Q: What is the target, and where is the site?

A: It is a putative pterin-4-alpha-carbinolamine dehydratase. The site spans several helices and a loop near the N-terminus. Everything here about structure and binding is computed, not measured.

Q: The target sequence is: MAYMLLDAEAVAREVAKLDGWGLGADGVSISKSFKFASFVEAFGFMAEVALVAEKLDHHPDWSNSYSRVDVTLTTHAKKQLTDRDFRLASAMDEAAARRS

The starting nanobody, numbered sequentially, is: QVQLVESGGGLVQAGGSLRLSCAASGRTDILLRIGWFRQAPGKERESVAAINVLLDSTHYADSVKGRFTISRDNSKNTVYLQMNSLKPEDTAVYYCAALFSGRWSDPESYAYWGQGTQVTVSS

The two are predicted to dock like this:
Amino acid sequence: MAYMLLDAEAVAREVAKLDGWGLGADGVSISKSFKFASFVEAFGFMAEVALVAEKLDHHPDWSNSYSRVDVTLTTHAKKQLTDRDFRLASAMDEAAARRS
Amino acid sequence: QVQLVESGGGLVQAGGSLRLSCAASGRTDILLRIGWFRQAPGKERESVAAINVLLDSTHYADSVKGRFTISRDNSKNTVYLQMNSLKPEDTAVYYCAALFSGRWSDPESYAYWGQGTQVTVSS
Repeated sequence: MAYMLLDAEAVAREVAKLDGWGLGADGVSISKSFKFASFVEAFGFMAEVALVAEKLDHHPDWSNSYSRVDVTLTTHAKKQLTDRDFRLASAMDEAAARRS
Repeated sequence: QVQLVESGGGLVQAGGSLRLSCAASGRTDILLRIGWFRQAPGKERESVAAINVLLDSTHYADSVKGRFTISRDNSKNTVYLQMNSLKPEDTAVYYCAALFSGRWSDPESYAYWGQGTQVTVSS
């Protein structure tokens, strides 16, 4: 299954469609920090996102500290951003919105 | 690239039902959501419903909740909009659209659009 590679203009356009994601200084990653009401809400968010990540065969670089989840997305195989990064980011925003 | 083809539009009396279909082809593996928008004459295009093609979760505009149902077949390449209890206010051109990122209700997030199918609800 081929990636859809995104040039700088497409990346800027896709970042603008997201809520609160920042383009990394390297230009090939996007990051967001999510805050929840409790550890259980943060863990539930991660569990829901894991289902999407597995279906996409695309997994985040992330960490959890109590009620916070820090996320960085990139396509390691291509050393750039692809459709999978933005599809996963959108799914994360949706999952977080259900817990706010 | 993704192609979307709508079908099932037509003329129906108020209180009636229609089922719209959207057949997706091409690079459907890149999609996150397929949804329906509608545009009545003199009005802006508005969101109606959307389905997440990975999780099958759904979204509906308040004006259609309880009357419209969005669903997919097992192949995951065709999306349906079952429209029940139709009102004259539902008269519009209905568009199927798809995105790989962005908000379900924002038409500017959708990169792929069908040609539209007319739904006319007579009183």

Is complex formation favoured by mutating the binder's Leu55 to Ile, Gly102 to Arg and Arg103 to Gly?

A: Strongly disfavoured, by prediction. In CDR2, Leu55 rests on target Val52. In CDR3, Gly102's backbone hydrogen-bonds to target Ser90, while Arg103 only grazes the surface. The mutant has no reliable placement, and no single mutation can be blamed.

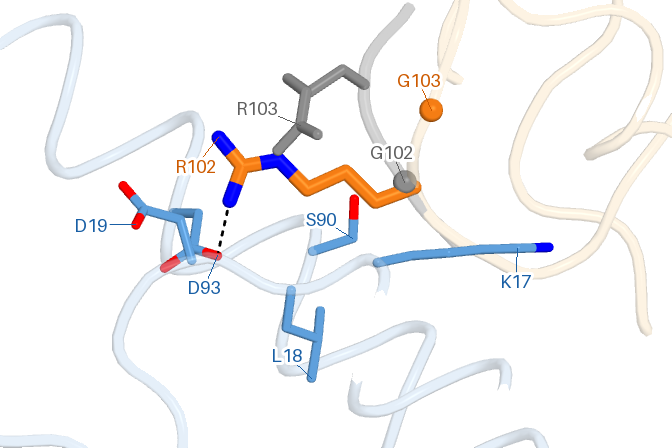
Gly102 to Arg and Arg103 to Gly near target Lys17, Asp19 and Ser90, with old side chains gray, new ones orange and target residues blue. In every panel, a dashed line is a polar contact in that particular model; the text counts only contacts that most of the models share.

Q: Are Leu54 to Ala, Leu55 to Glu and Ser101 to Gly harmful or helpful?

A: Very harmful, apparently; no convincing complex is predicted. Leu54 packs against target Leu56, and Ser101 hydrogen-bonds to target Glu14. Trimming both while placing a charge beside target Val52 plausibly removes too much support.

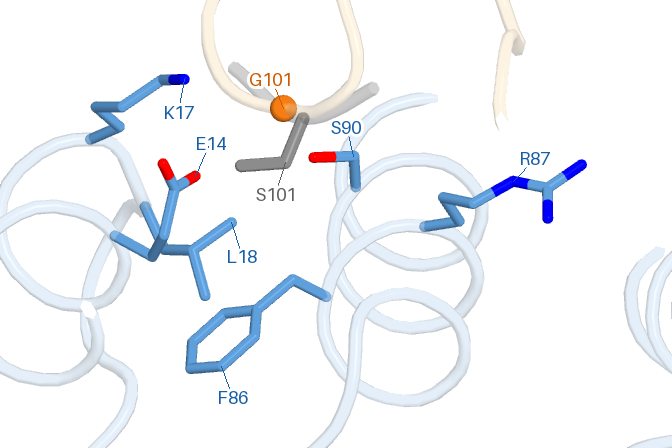
Ser101 to Gly, overlaid on the earlier pose, near target Glu14, Lys17 and Phe86.

Q: Is Arg33 to Tyr likely to strengthen binding?

A: Yes, likely, making it the incumbent, the best design so far. This CDR1 position trades a salt bridge with target Glu94 for a hydrogen bond. Binder Leu54 gains contact with target Val52, and Leu55 with target Glu48 and Ala91, so better CDR2 seating may explain the gain.

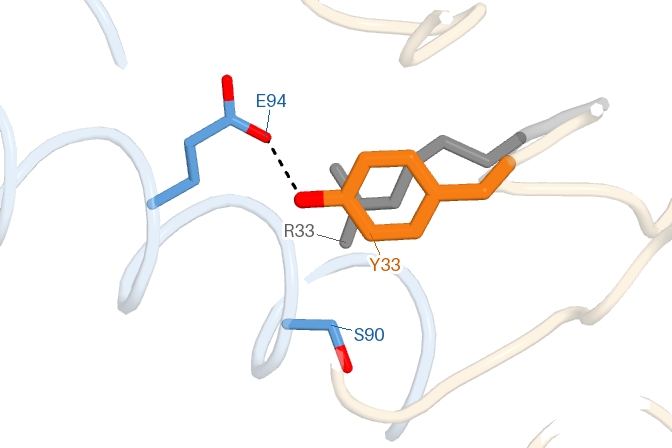
Arg33 to Tyr beside target Ser90 and Glu94.

Q: I need a binder at least as good as the incumbent. Does Leu31 to Ala clear that bar?

A: No, it is predicted to fall far short, without a dependable pose. Leu31 bonds to target Arg87 through its backbone, which alanine also has, so perhaps the side chain shapes CDR1.

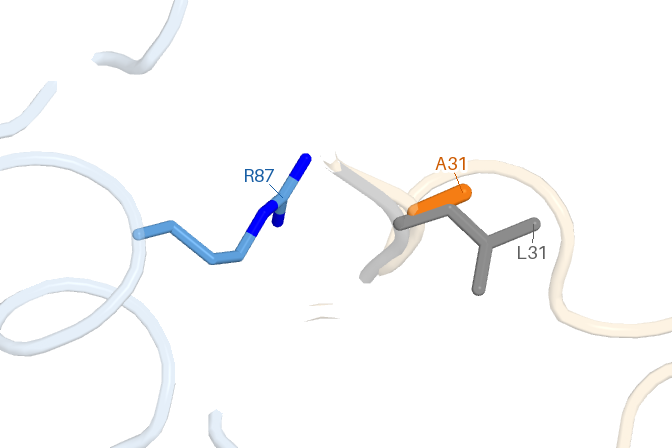
Leu31 to Ala near target Arg87.

Q: Do Ile30 to Asn, Leu55 to Ile and Ser57 to Pro favour the complex?

A: They heavily disfavour it in the model, which finds no credible pose. Asparagine makes Ile30's contact with target Met4 polar, isoleucine reshapes the contact with target Val52, and proline cannot donate Ser57's hydrogen bond to target Glu94. Any could matter.

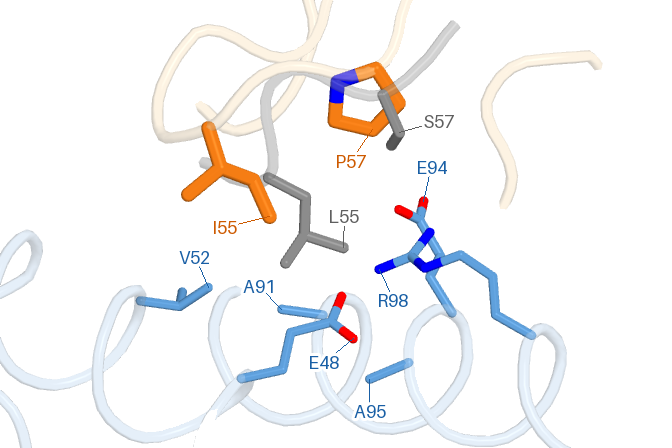
Leu55 to Ile and Ser57 to Pro near target Val52, Ala91 and Glu94.

Q: Does Phe100 to Leu harm or help?

A: It apparently does great harm to predicted binding. The CDR3 ring lies against target Met4, Glu14, Asp83, Phe86 and Arg87. Leucine loses Met4 and Phe86, the two hydrophobic partners, suggesting it is too small for this spot.

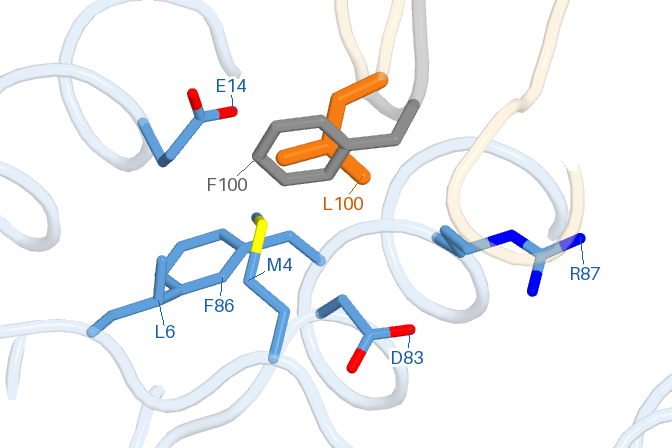
Phe100 to Leu among target Met4, Glu14, Asp83, Phe86 and Arg87.

Q: Is Gly102 to Lys likely to tighten binding?

A: No, it probably weakens it greatly, leaving no trustworthy pose. Glycine's backbone bonds to target Ser90, and such a close approach may leave no room for a side chain.

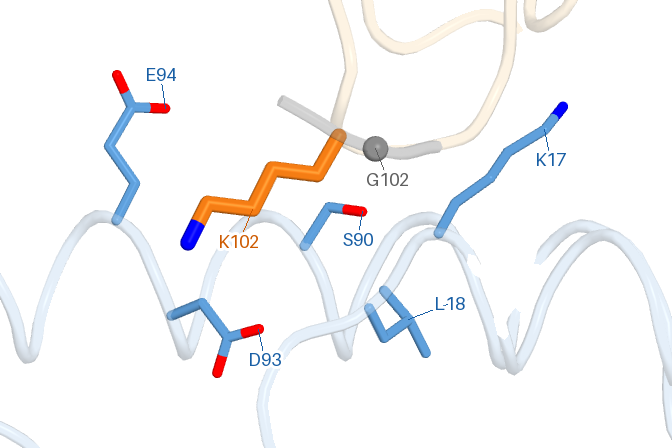
Gly102 to Lys near target Ser90, Asp93 and Glu94.

Q: Does a mutant with Leu31 to Lys, Tyr33 to Phe and Leu55 to Gly at least match the incumbent?

A: No, it is predicted to be far worse, with no settled placement. It removes the hydroxyl that bonds to target Glu94 and the leucine covering target Val52, and puts a positive charge near target Arg87. Their effects cannot be separated.

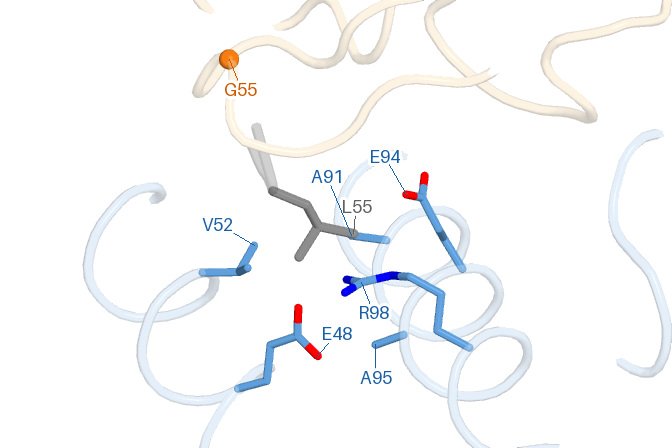
Leu55 to Gly, overlaid on the earlier pose, near target Glu48, Val52 and Ala91.

Q: Is association favoured by Arg27 to Ser with Leu31 to Ile?

A: Sharply disfavoured; the prediction yields no reliable complex. Serine may be too short to replace Arg27's hydrogen bond to the backbone of target Ala2, and branched isoleucine may distort CDR1 near target Arg87.

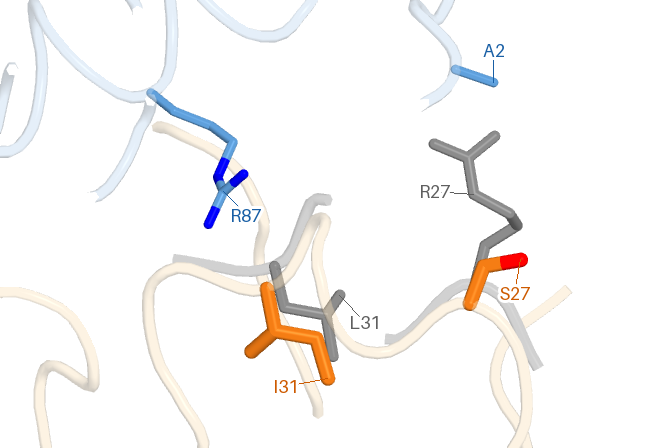
Arg27 to Ser and Leu31 to Ile near target Ala2 and Arg87.

Q: Are Ile30 to Leu and Tyr33 to Thr harmful or helpful?

A: Helpful, apparently, in the prediction, and both enter the incumbent. Leu30 keeps target Met4 and the backbone bond to Arg87 but loses Asp83. Thr33 gives up target Glu94. Binder Leu31 and Phe100 also lose their links to target Arg87 and Phe86, respectively. The contacts do not explain the gain.

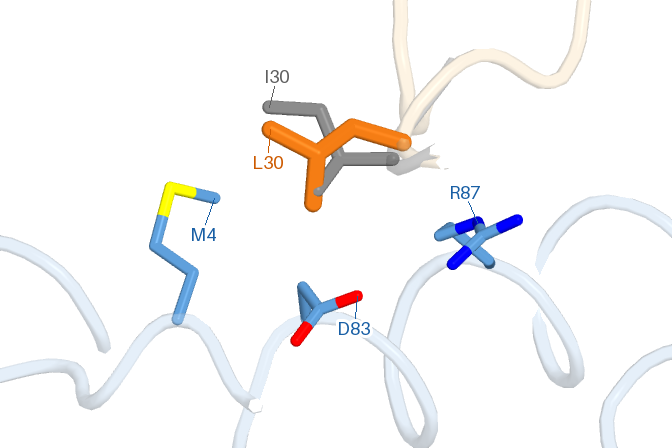
Ile30 to Leu beside target Met4, Asp83 and Arg87.

Q: Are Asp29 to Tyr and Leu32 to Ile likely to strengthen binding?

A: No, they probably weaken it greatly. Tyr29 keeps the backbone bond to target Arg87 and touches Met1, while position 32 shifts from target Ser90 to Arg87. Binder Arg27 loses its bond to target Ala2, and binder Asp56 its salt bridge with target Lys55, which may outweigh the new packing.

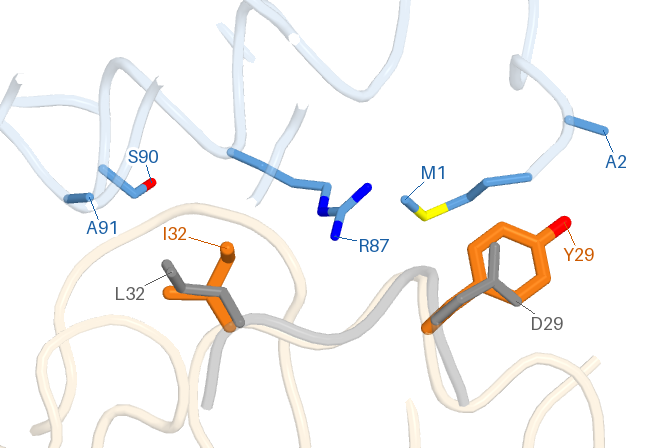
Asp29 to Tyr and Leu32 to Ile near target Met1, Arg87 and Ser90.

Q: Is Leu32 to Tyr alone at least as good as the incumbent?

A: No, it is predicted to fall far below. Tyrosine keeps target Ser90 and adds hydrogen bonds to Glu94 and the Ala91 backbone. Binder Asp56 again loses its salt bridge with target Lys55, but the contacts hardly explain so large a drop.

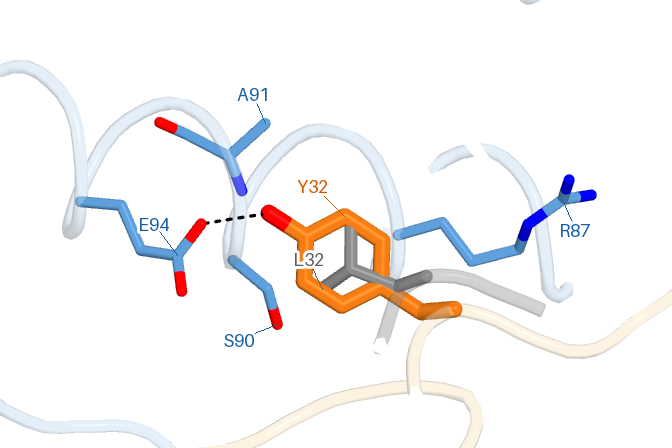
Leu32 to Tyr beside target Ser90, Ala91 and Glu94.

Q: Is the complex favoured by Leu32 to Tyr, Thr33 to Tyr and Ser109 to Gly together?

A: Favoured, by prediction, and all three join the incumbent. Tyr32 makes the same two hydrogen bonds and lies along target Arg87, Ser90, Ala91 and Glu94. Tyr33 bonds to and leans on Glu94, which binder Asn52 releases. In CDR3, Gly109 keeps serine's backbone bond to target Lys17. Tyr32 seems to need one or both of the accompanying mutations.

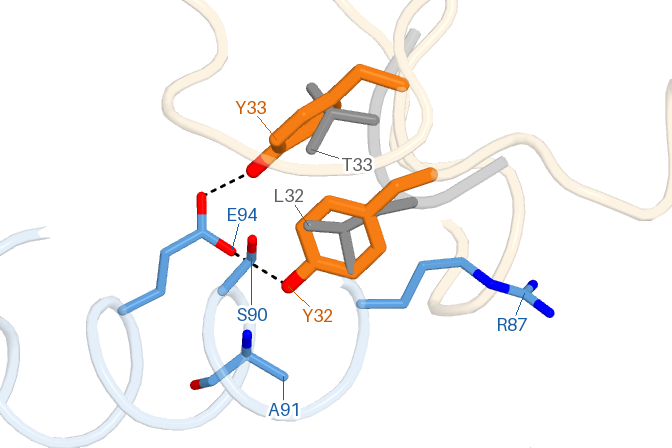
Leu32 to Tyr and Thr33 to Tyr along target Arg87, Ser90, Ala91 and Glu94.

Q: Do Leu30 to Ile, Tyr32 to Leu and Leu55 to Asn harm or help?

A: Apparently they harm predicted binding severely. Ile30 holds target Met4 but loses Asp83, Leu32 only brushes the helix that tyrosine gripped, and Asn55 leaves target Val52. Binder Asn52 and Ser57 gain bonds to target Glu94, which seem not to compensate.

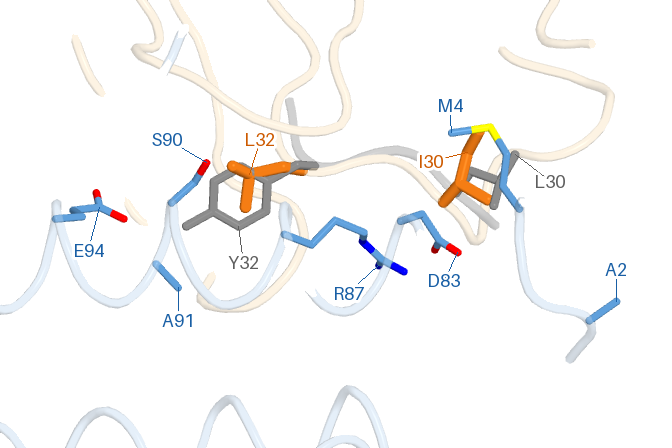
Leu30 to Ile and Tyr32 to Leu near target Met4, Arg87, Ser90 and Glu94.

Q: Is Leu30 to Ile by itself likely to strengthen binding?

A: Yes, likely, and it becomes the incumbent. Both residues touch target Met4 and Asp83 and bond to Arg87 through the backbone, so the contacts give no reason. It does suggest that the previous mutant's drop comes from its other mutations.

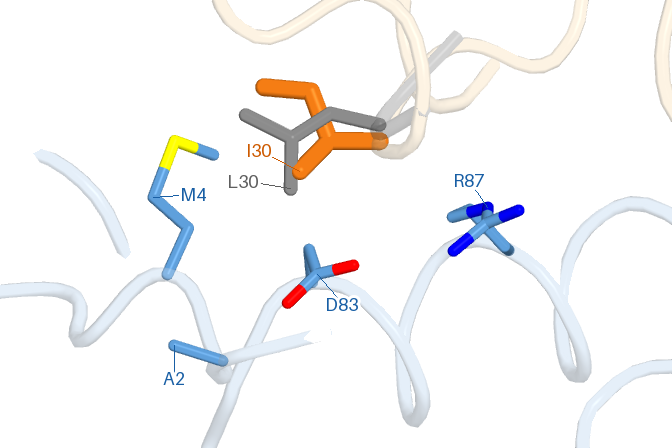
Leu30 to Ile beside target Met4, Asp83 and Arg87.

Q: Does a mutant with Arg27 to Glu, Tyr32 to Phe and Gly102 to Asp reach the incumbent's level?

A: No, it is predicted to miss widely, with no credible pose. Glutamate cannot donate arginine's bond to target Ala2, phenylalanine lacks the hydroxyl for target Ala91 and Glu94, and aspartate may crowd target Ser90.

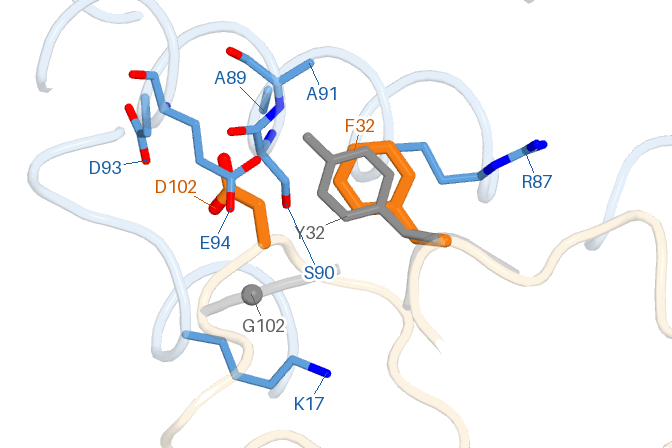
Tyr32 to Phe and Gly102 to Asp, overlaid on the earlier pose, near target Ser90, Ala91 and Glu94.

Q: Is complex formation favoured or disfavoured by Ile30 to Val?

A: Neither; predicted formation is about the same, so Ile30 stays. Valine, also branched next to the backbone, keeps the contacts with target Met4, Asp83 and Arg87.

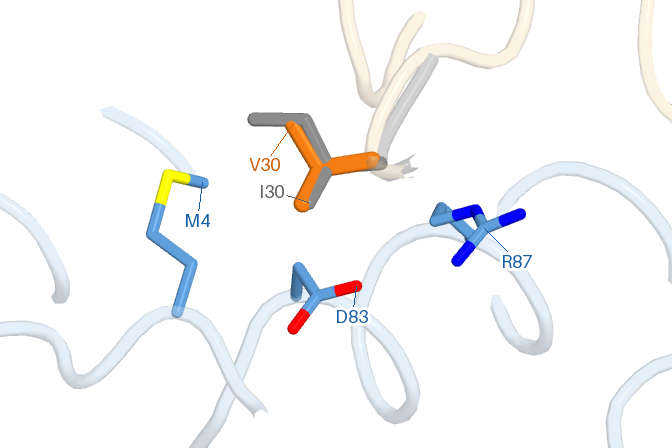
Ile30 to Val beside target Met4, Asp83 and Arg87.

Q: Is Leu31 to Gln harmful or helpful?

A: Very harmful to predicted binding, apparently. Both residues only graze target Arg87, so contacts do not explain it. As with alanine, the loop may lose internal support.

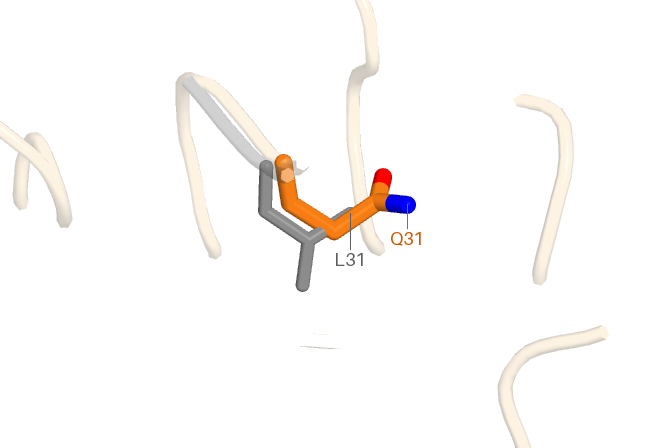
Leu31 to Gln, with no target residue close enough to be drawn.

Q: Which design is best overall?

A: The one differing from the start by Leu32 to Tyr, Arg33 to Tyr and Ser109 to Gly. Its modelled interface is confident, and its predicted binding far better. Its sequence is: QVQLVESGGGLVQAGGSLRLSCAASGRTDILYYIGWFRQAPGKERESVAAINVLLDSTHYADSVKGRFTISRDNSKNTVYLQMNSLKPEDTAVYYCAALFSGRWSDPEGYAYWGQGTQVTVSS

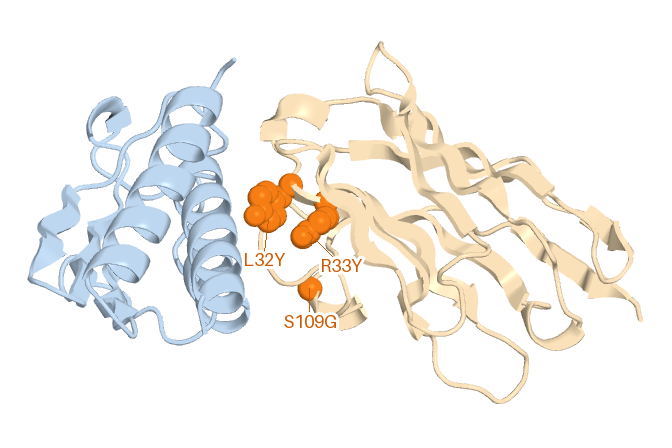
The final complex, target pale blue and binder pale orange, with side chains that differ from the start as orange spheres.

Q: What does this target want from a binder?

A: The predictions favour an aromatic ring at binder position 100, against target Met4 and Phe86, and isoleucine or valine at 30, against Met4 and Asp83. They favour Tyr32 and Tyr33 around target Glu94, in combination with Gly109. They also favour keeping Leu31, despite its scant contact, and Gly102 beside target Ser90.

With less certainty, since these change only in groups, they favour binder Arg27 reaching target Ala2, Ser101 bonding to target Glu14, and Leu54 and Leu55 covering target Leu56 and Val52.

They argue against shrinking Phe100, replacing Leu31, putting a charged side chain at 102, or adding Tyr32 alone beside Thr33. Extra contacts do not guarantee a better prediction.